The starting design was a 121-residue nanobody directed against a polyketide cyclase from Floricoccus. All structures and binding outcomes described here are computational predictions, and none comes from an assay.

Target sequence: MEKLFENKTVISADIDEVKNILASSNISQWAYDISGSTECGDDLLELKRPKKTFNGREILNITDGGNEVFYDIKGDKLDYKIKFELTSIGNSTLINEIFYVESRKSFMIILKIMKPIIKKEFMKNLNTLAYILDT

Starting nanobody: QVQLVESGGGLVQAGGSLRLSCAASGFTSSIRIMWWYRQAPGKEREWVAAIYTIDGRTWYADSVKGRFTISRDNAKNTVYLQMNSLKPEDTAVYYCNVNELYSAFEINDYWGQGTQVTVSA

The two are predicted to dock like this:
């Protein structure tokens, strides 16, 4: 997989609080473009979006790896991975969100053109997460 | 309604040239990637060339680099494919394809009906 972008933010919350919400099955609580999720196997979630997208049916697997949380998404057109690296800094948590993708060469052209839009939308989701966990 | 109409196909001898046109209408987003694809009999459809409508960046498949040129007319919503030094292996139906871009994962995909290109030895 190739790294497409990364985002960083600091959340005024304990690292365990941040990890617990990221690892929860309730992704729609903070991911604006996800309207719901449904269990569809051992530790697998089918994602629902408010609009039909090019990626059709998307299956998410969440892995909790200590100070890292991994989202592995398999879709009809695109497989992608999001790595959340968490670092405790005082009473706060630094999140490094890293987006990885693998696709055929023609689709990589589309993704690289869309990179600023995708990066901004994922940063919006991180800001919602920060809002939920902060006063 | 979105419409894509290809034209300019035909029969040409090896070493010759053709210029394909794709007239496009009915889009609601100015952010688009316009493509030429081709499909030879019994083969999968393959990407040939692309152009990004905002900044004019272009991409080419390795099999056509240096021989084919994609371009657009900014005023007419028309994309061209100039095909030079044609080879029998370039024989295919050529399709115009447009990706209309909105937001992350919101990409509309449209196809023309195709135009036949035949290159004789």
């Amino acid at each position: 997989m190739e790294k497409l972008f990364e985002n960083k933010t600091v959340i005024s919350a304990d690292i365990d609080e941040v990890k617990n919400i990221l690892a929860s099955s309730n992704i729609s609580q903070w991911a604006y473009d996800i309207s719901g999720s449904t269990e569809c196997g051992d530790d697998l979630l089918e994602l629902k979006r408010p609009k039909k997208t090019f990626n059709g049916r998307e299956i998410l697997n969440i892995t909790d790896g200590g100070n890292e949380v991994f989202y592995d998404i398999k879709g009809d057109k695109l497989d992608y991975k999001i790595k959340f690296e968490l670092t405790s800094i005082g009473n706060s948590t630094l999140i490094n969100e890293i987006f990885y993708v693998e696709s055929r060469k023609s689709f990589m052209i589309i993704l690289k053109i869309m990179k600023p839009i995708i990066k901004k939308e994922f940063m919006k989701n991180l800001n919602t997460l920060a809002y939920i966990l902060d006063t | 309604q979105v419409q894509l109409v290809e034209s300019g196909g035909g029969l040409v001898q090896a070493g010759g040239s053709l210029r394909l046109s794709c007239a496009a209408s009915g889009f609601t987003s100015s952010i688009r990637i316009m493509w030429w694809y081709r499909q030879a009999p019994g083969k999968e459809r393959e990407w040939v060339a692309a152009i990004y409508t905002i900044d004019g960046r272009t991409w080419y498949a390795d099999s056509v680099k240096g021989r084919f040129t994609i371009s657009r007319d900014n005023a007419k919503n028309t994309v061209y494919l100039q095909m030079n030094s044609l080879k029998p292996e370039d024989t295919a139906v050529y399709y115009c394809n447009v990706n209309e871009l909105y937001s992350a994962f919101e990409i509309n995909d449209y196809w023309g009906q195709g135009t036949q290109v035949t290159v004789s030895a």

Residues are numbered sequentially along each chain, not by an antibody scheme. The binder's I33 and W35 (CDR1), W47 (framework), Y52 and W59 (CDR2), and L101 (CDR3) covered a largely hydrophobic helical face formed by target S106, I109, I110, I113 and M114. Further along CDR3, F105 nestled among target R49, T53, F54, L78 and Y80, while binder E106 formed a salt bridge with target K51.

## Variant 1: positions 52 and 105

With Y52->L and F105->W, the modelled complex seemed about as tightly bound as the start, which remained the current lead. Leucine kept the tyrosine's contact with target I113. Tryptophan lost target L78 but retained the phenylalanine's other partners and its backbone hydrogen bond with target F54, suggesting room for a larger ring.

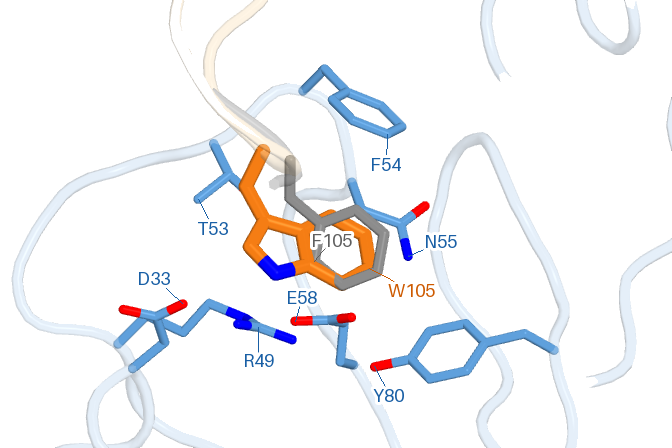
F105->W near target R49, T53, F54 and Y80, with the old side chain gray, the new one orange and target residues blue. The close-ups each come from a single predicted structure, whose polar contacts are dashed; a bond that most other predictions lack is treated as absent in the text.

## Variant 2: positions 52 and 99

Y52->V and N99->L yielded a binder predicted to be looser than the current lead. Binder Y52 had rested against target I113, and N99 in CDR3 had grazed target I110. The variant could not be placed reliably, so its contacts offered no explanation.

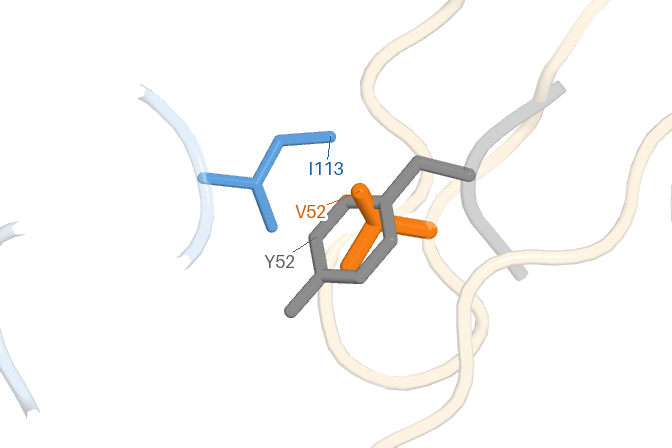
Y52->V beside target I113.

## Variant 3: positions 31 and 106

The variant with I31->L and E106->R was predicted to perform far better, and became the current lead. Where glutamate had paired with target K51, arginine formed a salt bridge with target D33, hydrogen-bonded to the backbone of K51 and K52, and lay along K51 and T53. Arginine's long side chain can donate several hydrogen bonds, which suits a site offering both a carboxylate and backbone carbonyls. In CDR1, I31 had lacked a steady partner, and L31 only brushed target I117. Arginine therefore looked the likelier contributor, although neither edit was tried alone.

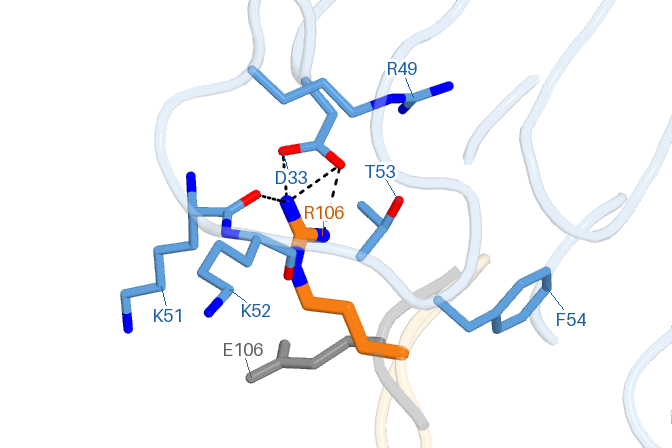
E106->R among target D33, K51, K52 and T53.

## Variant 4: positions 59 and 104

Assessed with W59->V and A104->N, the binder fell far short of the current lead in predicted binding. W59 had covered target I109 and I113, while A104 in CDR3 had fitted against target I118 and E121. No dependable pose emerged. Losing a broad aromatic surface and putting a polar amide beside an isoleucine were both plausible costs.

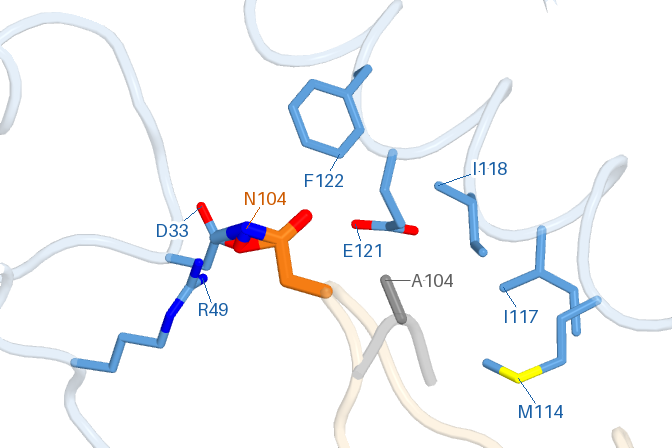
A104->N near target I117, I118, E121 and F122.

## Variant 5: positions 52, 57 and 106

With Y52->F, R57->T and R106->T, the modelled complex seemed far more loosely bound. F52 still met target I113, whereas T57 in CDR2 lost the arginine's glancing contact with it. T106 merely skimmed target K52 and F54, giving up the salt bridge and backbone hydrogen bonds. Threonine's short reach there was probably the main cost.

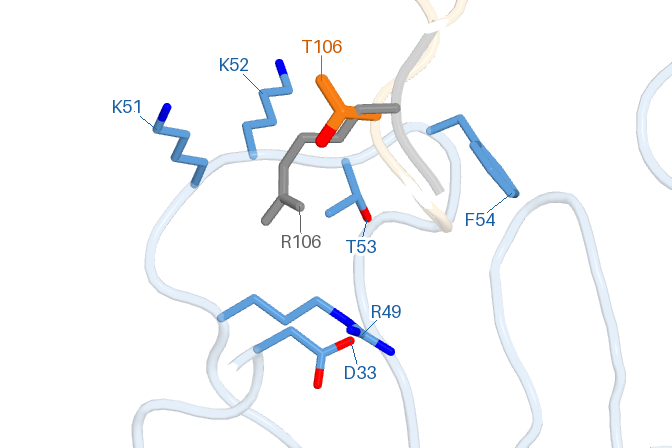
R106->T with target D33, K51, K52 and F54.

## Variant 6: positions 57 and 105

R57->Y and F105->Y yielded a far looser binder in the prediction. Y57 found no steady partner. Y105 met target D33 but lost F54, L78, Y80 and F99, along with the backbone hydrogen bond to F54. Next door, binder R106 lost its bonds to target D33 and the K51 backbone. The added hydroxyl may have been unwelcome in this largely nonpolar pocket, displacing the ring and its neighbour.

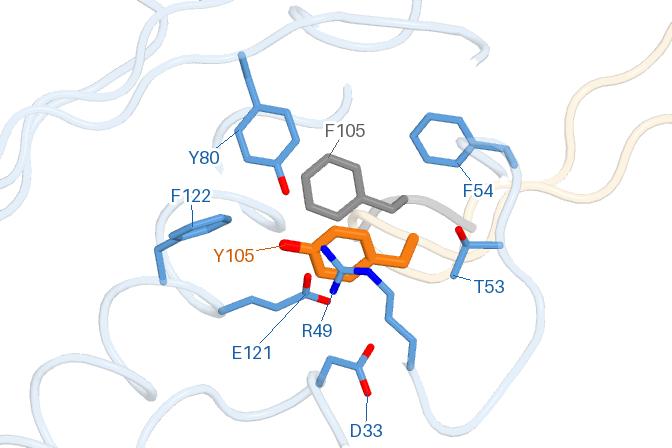
F105->Y among target D33, R49, T53, F54 and F122.

## Variant 7: positions 52, 53 and 107

The variant with Y52->D, T53->S and I107->M was predicted to perform better, and all three edits entered the current lead. In CDR3, I107 had touched target M114; the longer, flexible methionine instead reached target F54, F107 and I110. Binder D52 kept contact with target I113, and binder position 53 had no steady partner before or after. Elsewhere, binder L31, L101 and F105 settled against target I117, I113 and I118 respectively, while F105 left R49 and Y80. Improved hydrophobic fit was a reasonable explanation, though no single edit could be credited.

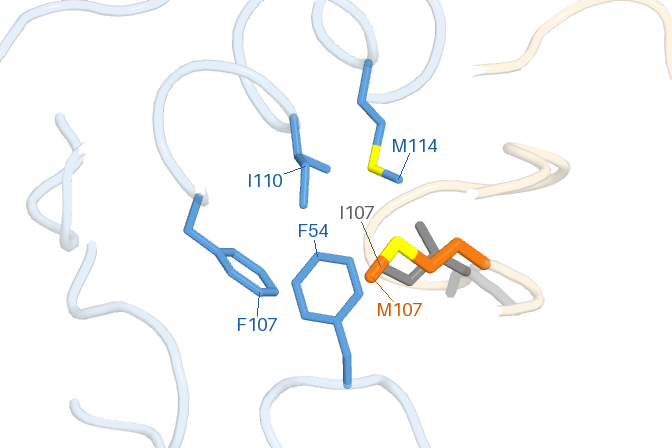
I107->M with target F54, F107, I110 and M114.

## Variant 8: positions 57, 105 and 106

Assessed with R57->E, F105->S and R106->P, the binder was predicted to underperform the current lead by a wide margin. Its placement was uncertain. R57 had only brushed target K112 and I113, so the CDR3 edits were the stronger suspects: serine cannot fill a phenylalanine's pocket, and proline restricts the backbone while offering neither arginine's charge nor its hydrogen-bond donors.

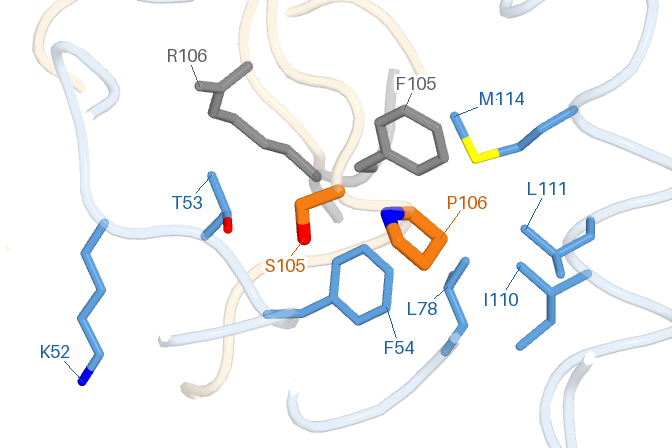
F105->S and R106->P near target K52, T53, F54 and L78.

## Variant 9: positions 52 and 101

With D52->R and L101->R, the computed complex seemed far more loosely bound. Both original residues had touched target I113, and L101 had also met M114. The variant had no reliable pose, perhaps because long, positively charged side chains were hard to accommodate on that nonpolar surface.

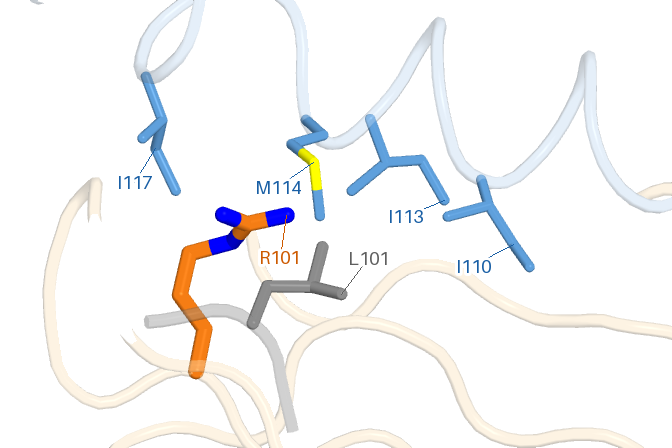
L101->R, overlaid on the current lead's pose, near target I110, I113, M114 and I117.

## Variant 10: positions 31, 101 and 104

L31->I, L101->I and A104->L yielded a binder predicted to be roughly equivalent to the current lead, which was kept. The isoleucines held contacts the leucines had made, I31 with target I117 and I101 with target I113 and M114. L104 added target D33 and F122 but lost the backbone hydrogen bond to E121, while binder F105 traded target F99 and F122 for Y80. These gains and losses may have cancelled.

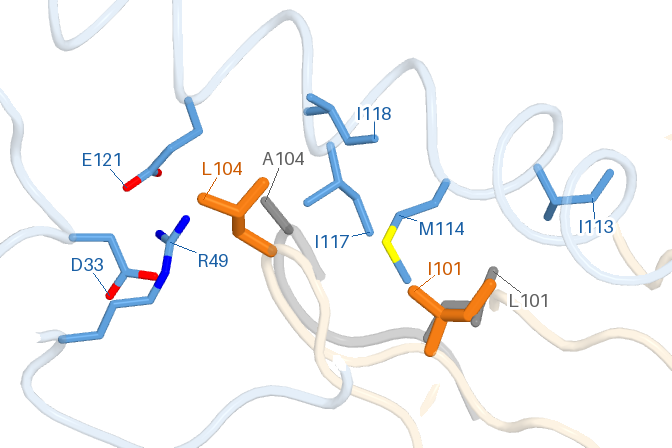
A104->L and L101->I with target D33, I113, M114, I118 and E121.

## Variant 11: positions 103 and 109

Against the target, the variant with S103->R and D109->T performed better in the prediction and became the current lead. Both edits lay in CDR3. Serine had only skimmed target M114, I117 and E121, whereas arginine formed salt bridges with target D33 and E121. That charge pairing probably helped. Binder position 109 made no steady contact in either form, but removing its negative charge could also have mattered.

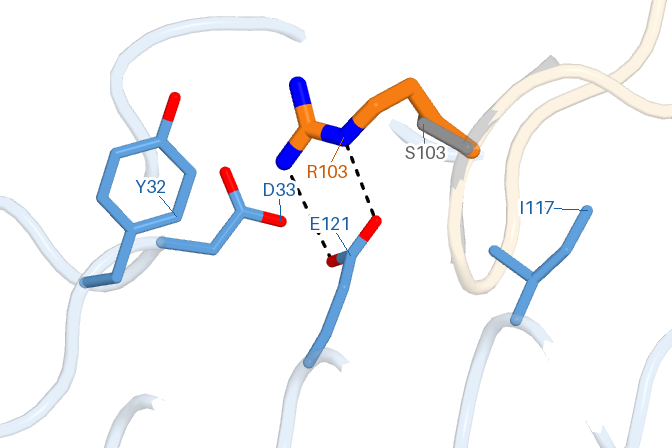
S103->R near target Y32, D33, I117 and E121.

## Variant 12: positions 35 and 106

Assessed with W35->Y and R106->Y, the binder was predicted to underperform the current lead. Y35 hydrogen-bonded to the backbone of target S106 but lost the tryptophan's contacts with I109 and I110. Y106 stayed against target K51 and T53, yet replaced the D33 salt bridge with a hydrogen bond and lost the bonds to the loop backbone. Binder L31 and D52 also came away from the helix. The new contacts, including a hydrogen bond from binder Y37 to target S106, apparently did not compensate.

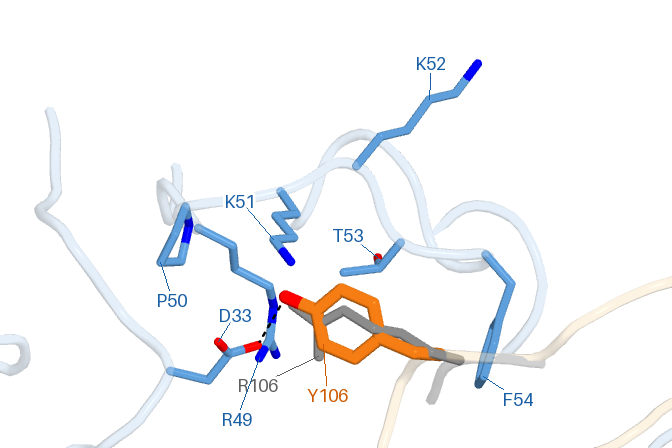
R106->Y among target D33, K51, K52 and T53.

## Variant 13: positions 99 and 104

With N99->V and A104->Q, the modelled complex seemed far more loosely bound. V99 lost a marginal contact with target I110. Q104 hydrogen-bonded to target E121 but lacked alanine's close fit against I118 and E121. As with the earlier asparagine, a polar amide may have suited position 104 poorly, although these modest changes did not fully explain so large a drop.

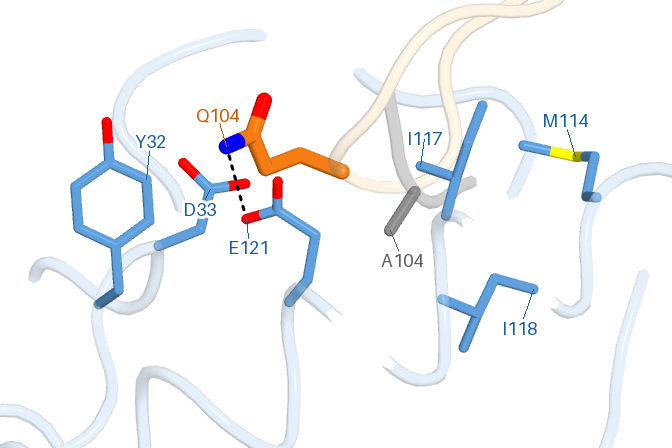
A104->Q near target D33, I117, I118 and E121.

## Variant 14: positions 101 and 105

L101->A and F105->N yielded a binder expected to be far looser than the current lead. L101 had covered target I113 and M114, and F105 had occupied the pocket lined by target F54, L78, F99, L111, I118 and F122. The new pose was too uncertain to interpret, but the loss of hydrophobic bulk was a likely cause.

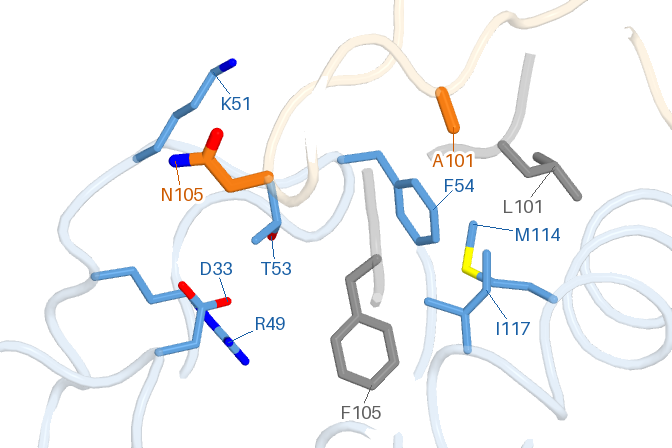
F105->N and L101->A, overlaid on the current lead's pose, near target T53, F54, M114 and I117.

## Variant 15: positions 52 and 105

The variant with D52->E and F105->D was predicted to perform far worse than the current lead. It too could not be placed with confidence. Glutamate only lengthened the acidic side chain beside target I113, whereas aspartate replaced the pocket-filling ring with a charge that would be costly to bury, probably the greater penalty.

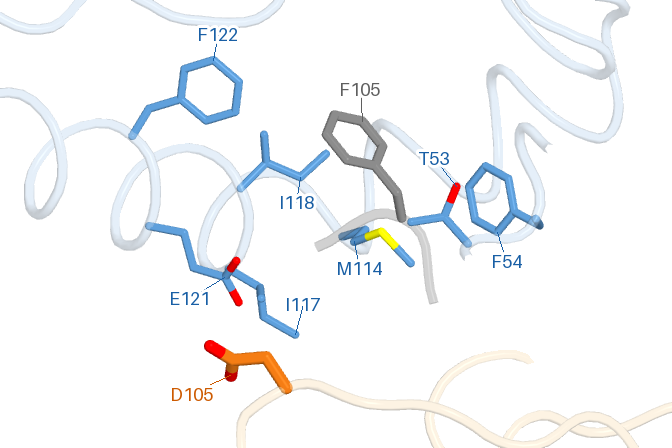
F105->D, overlaid on the current lead's pose, near target T53, F54, I118 and F122.

## The final design

Variant 11 was the best overall, carrying I31->L, Y52->D, T53->S, S103->R, E106->R, I107->M and D109->T. It was predicted to bind far better than the start, and its interface was modelled with confidence.

Final nanobody: QVQLVESGGGLVQAGGSLRLSCAASGFTSSLRIMWWYRQAPGKEREWVAAIDSIDGRTWYADSVKGRFTISRDNAKNTVYLQMNSLKPEDTAVYYCNVNELYRAFRMNTYWGQGTQVTVSA

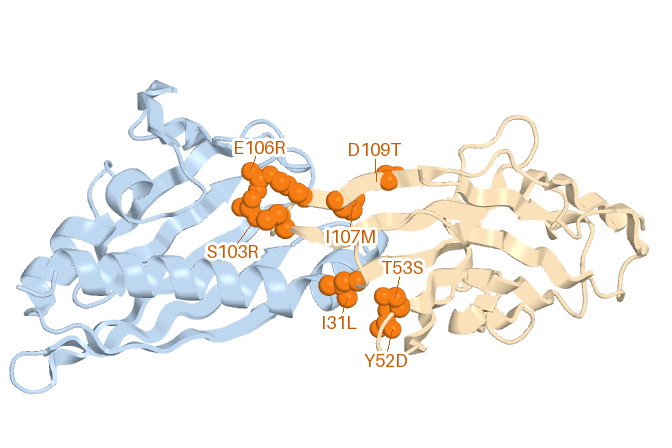
The final complex, with the target pale blue, the binder pale orange and side chains that differ from the start as orange spheres.

The predictions favored broad hydrophobic cover of the target helix around I109, I110, I113, M114 and I117, supplied by aliphatic residues at binder positions 31, 33 and 101 and tryptophans at 35, 47 and 59. In CDR3, they favored a large, mostly nonpolar ring at 105 with its backbone bonded to target F54, a nonpolar residue such as alanine at 104, and methionine at 107. At the polar edge, they favored arginines at binder positions 103 and 106 to engage target D33, E121 and the K51–K52 backbone. Binder position 52 did not need an aromatic ring.

Predicted binding fell in variants with tyrosine or a small polar or charged residue at binder position 105, an amide at 104, arginine or alanine at 101, or an aliphatic residue at 99. It also fell in those that replaced binder W35, W59 or R106. Because every variant combined edits, these are changes to be wary of rather than separately established effects.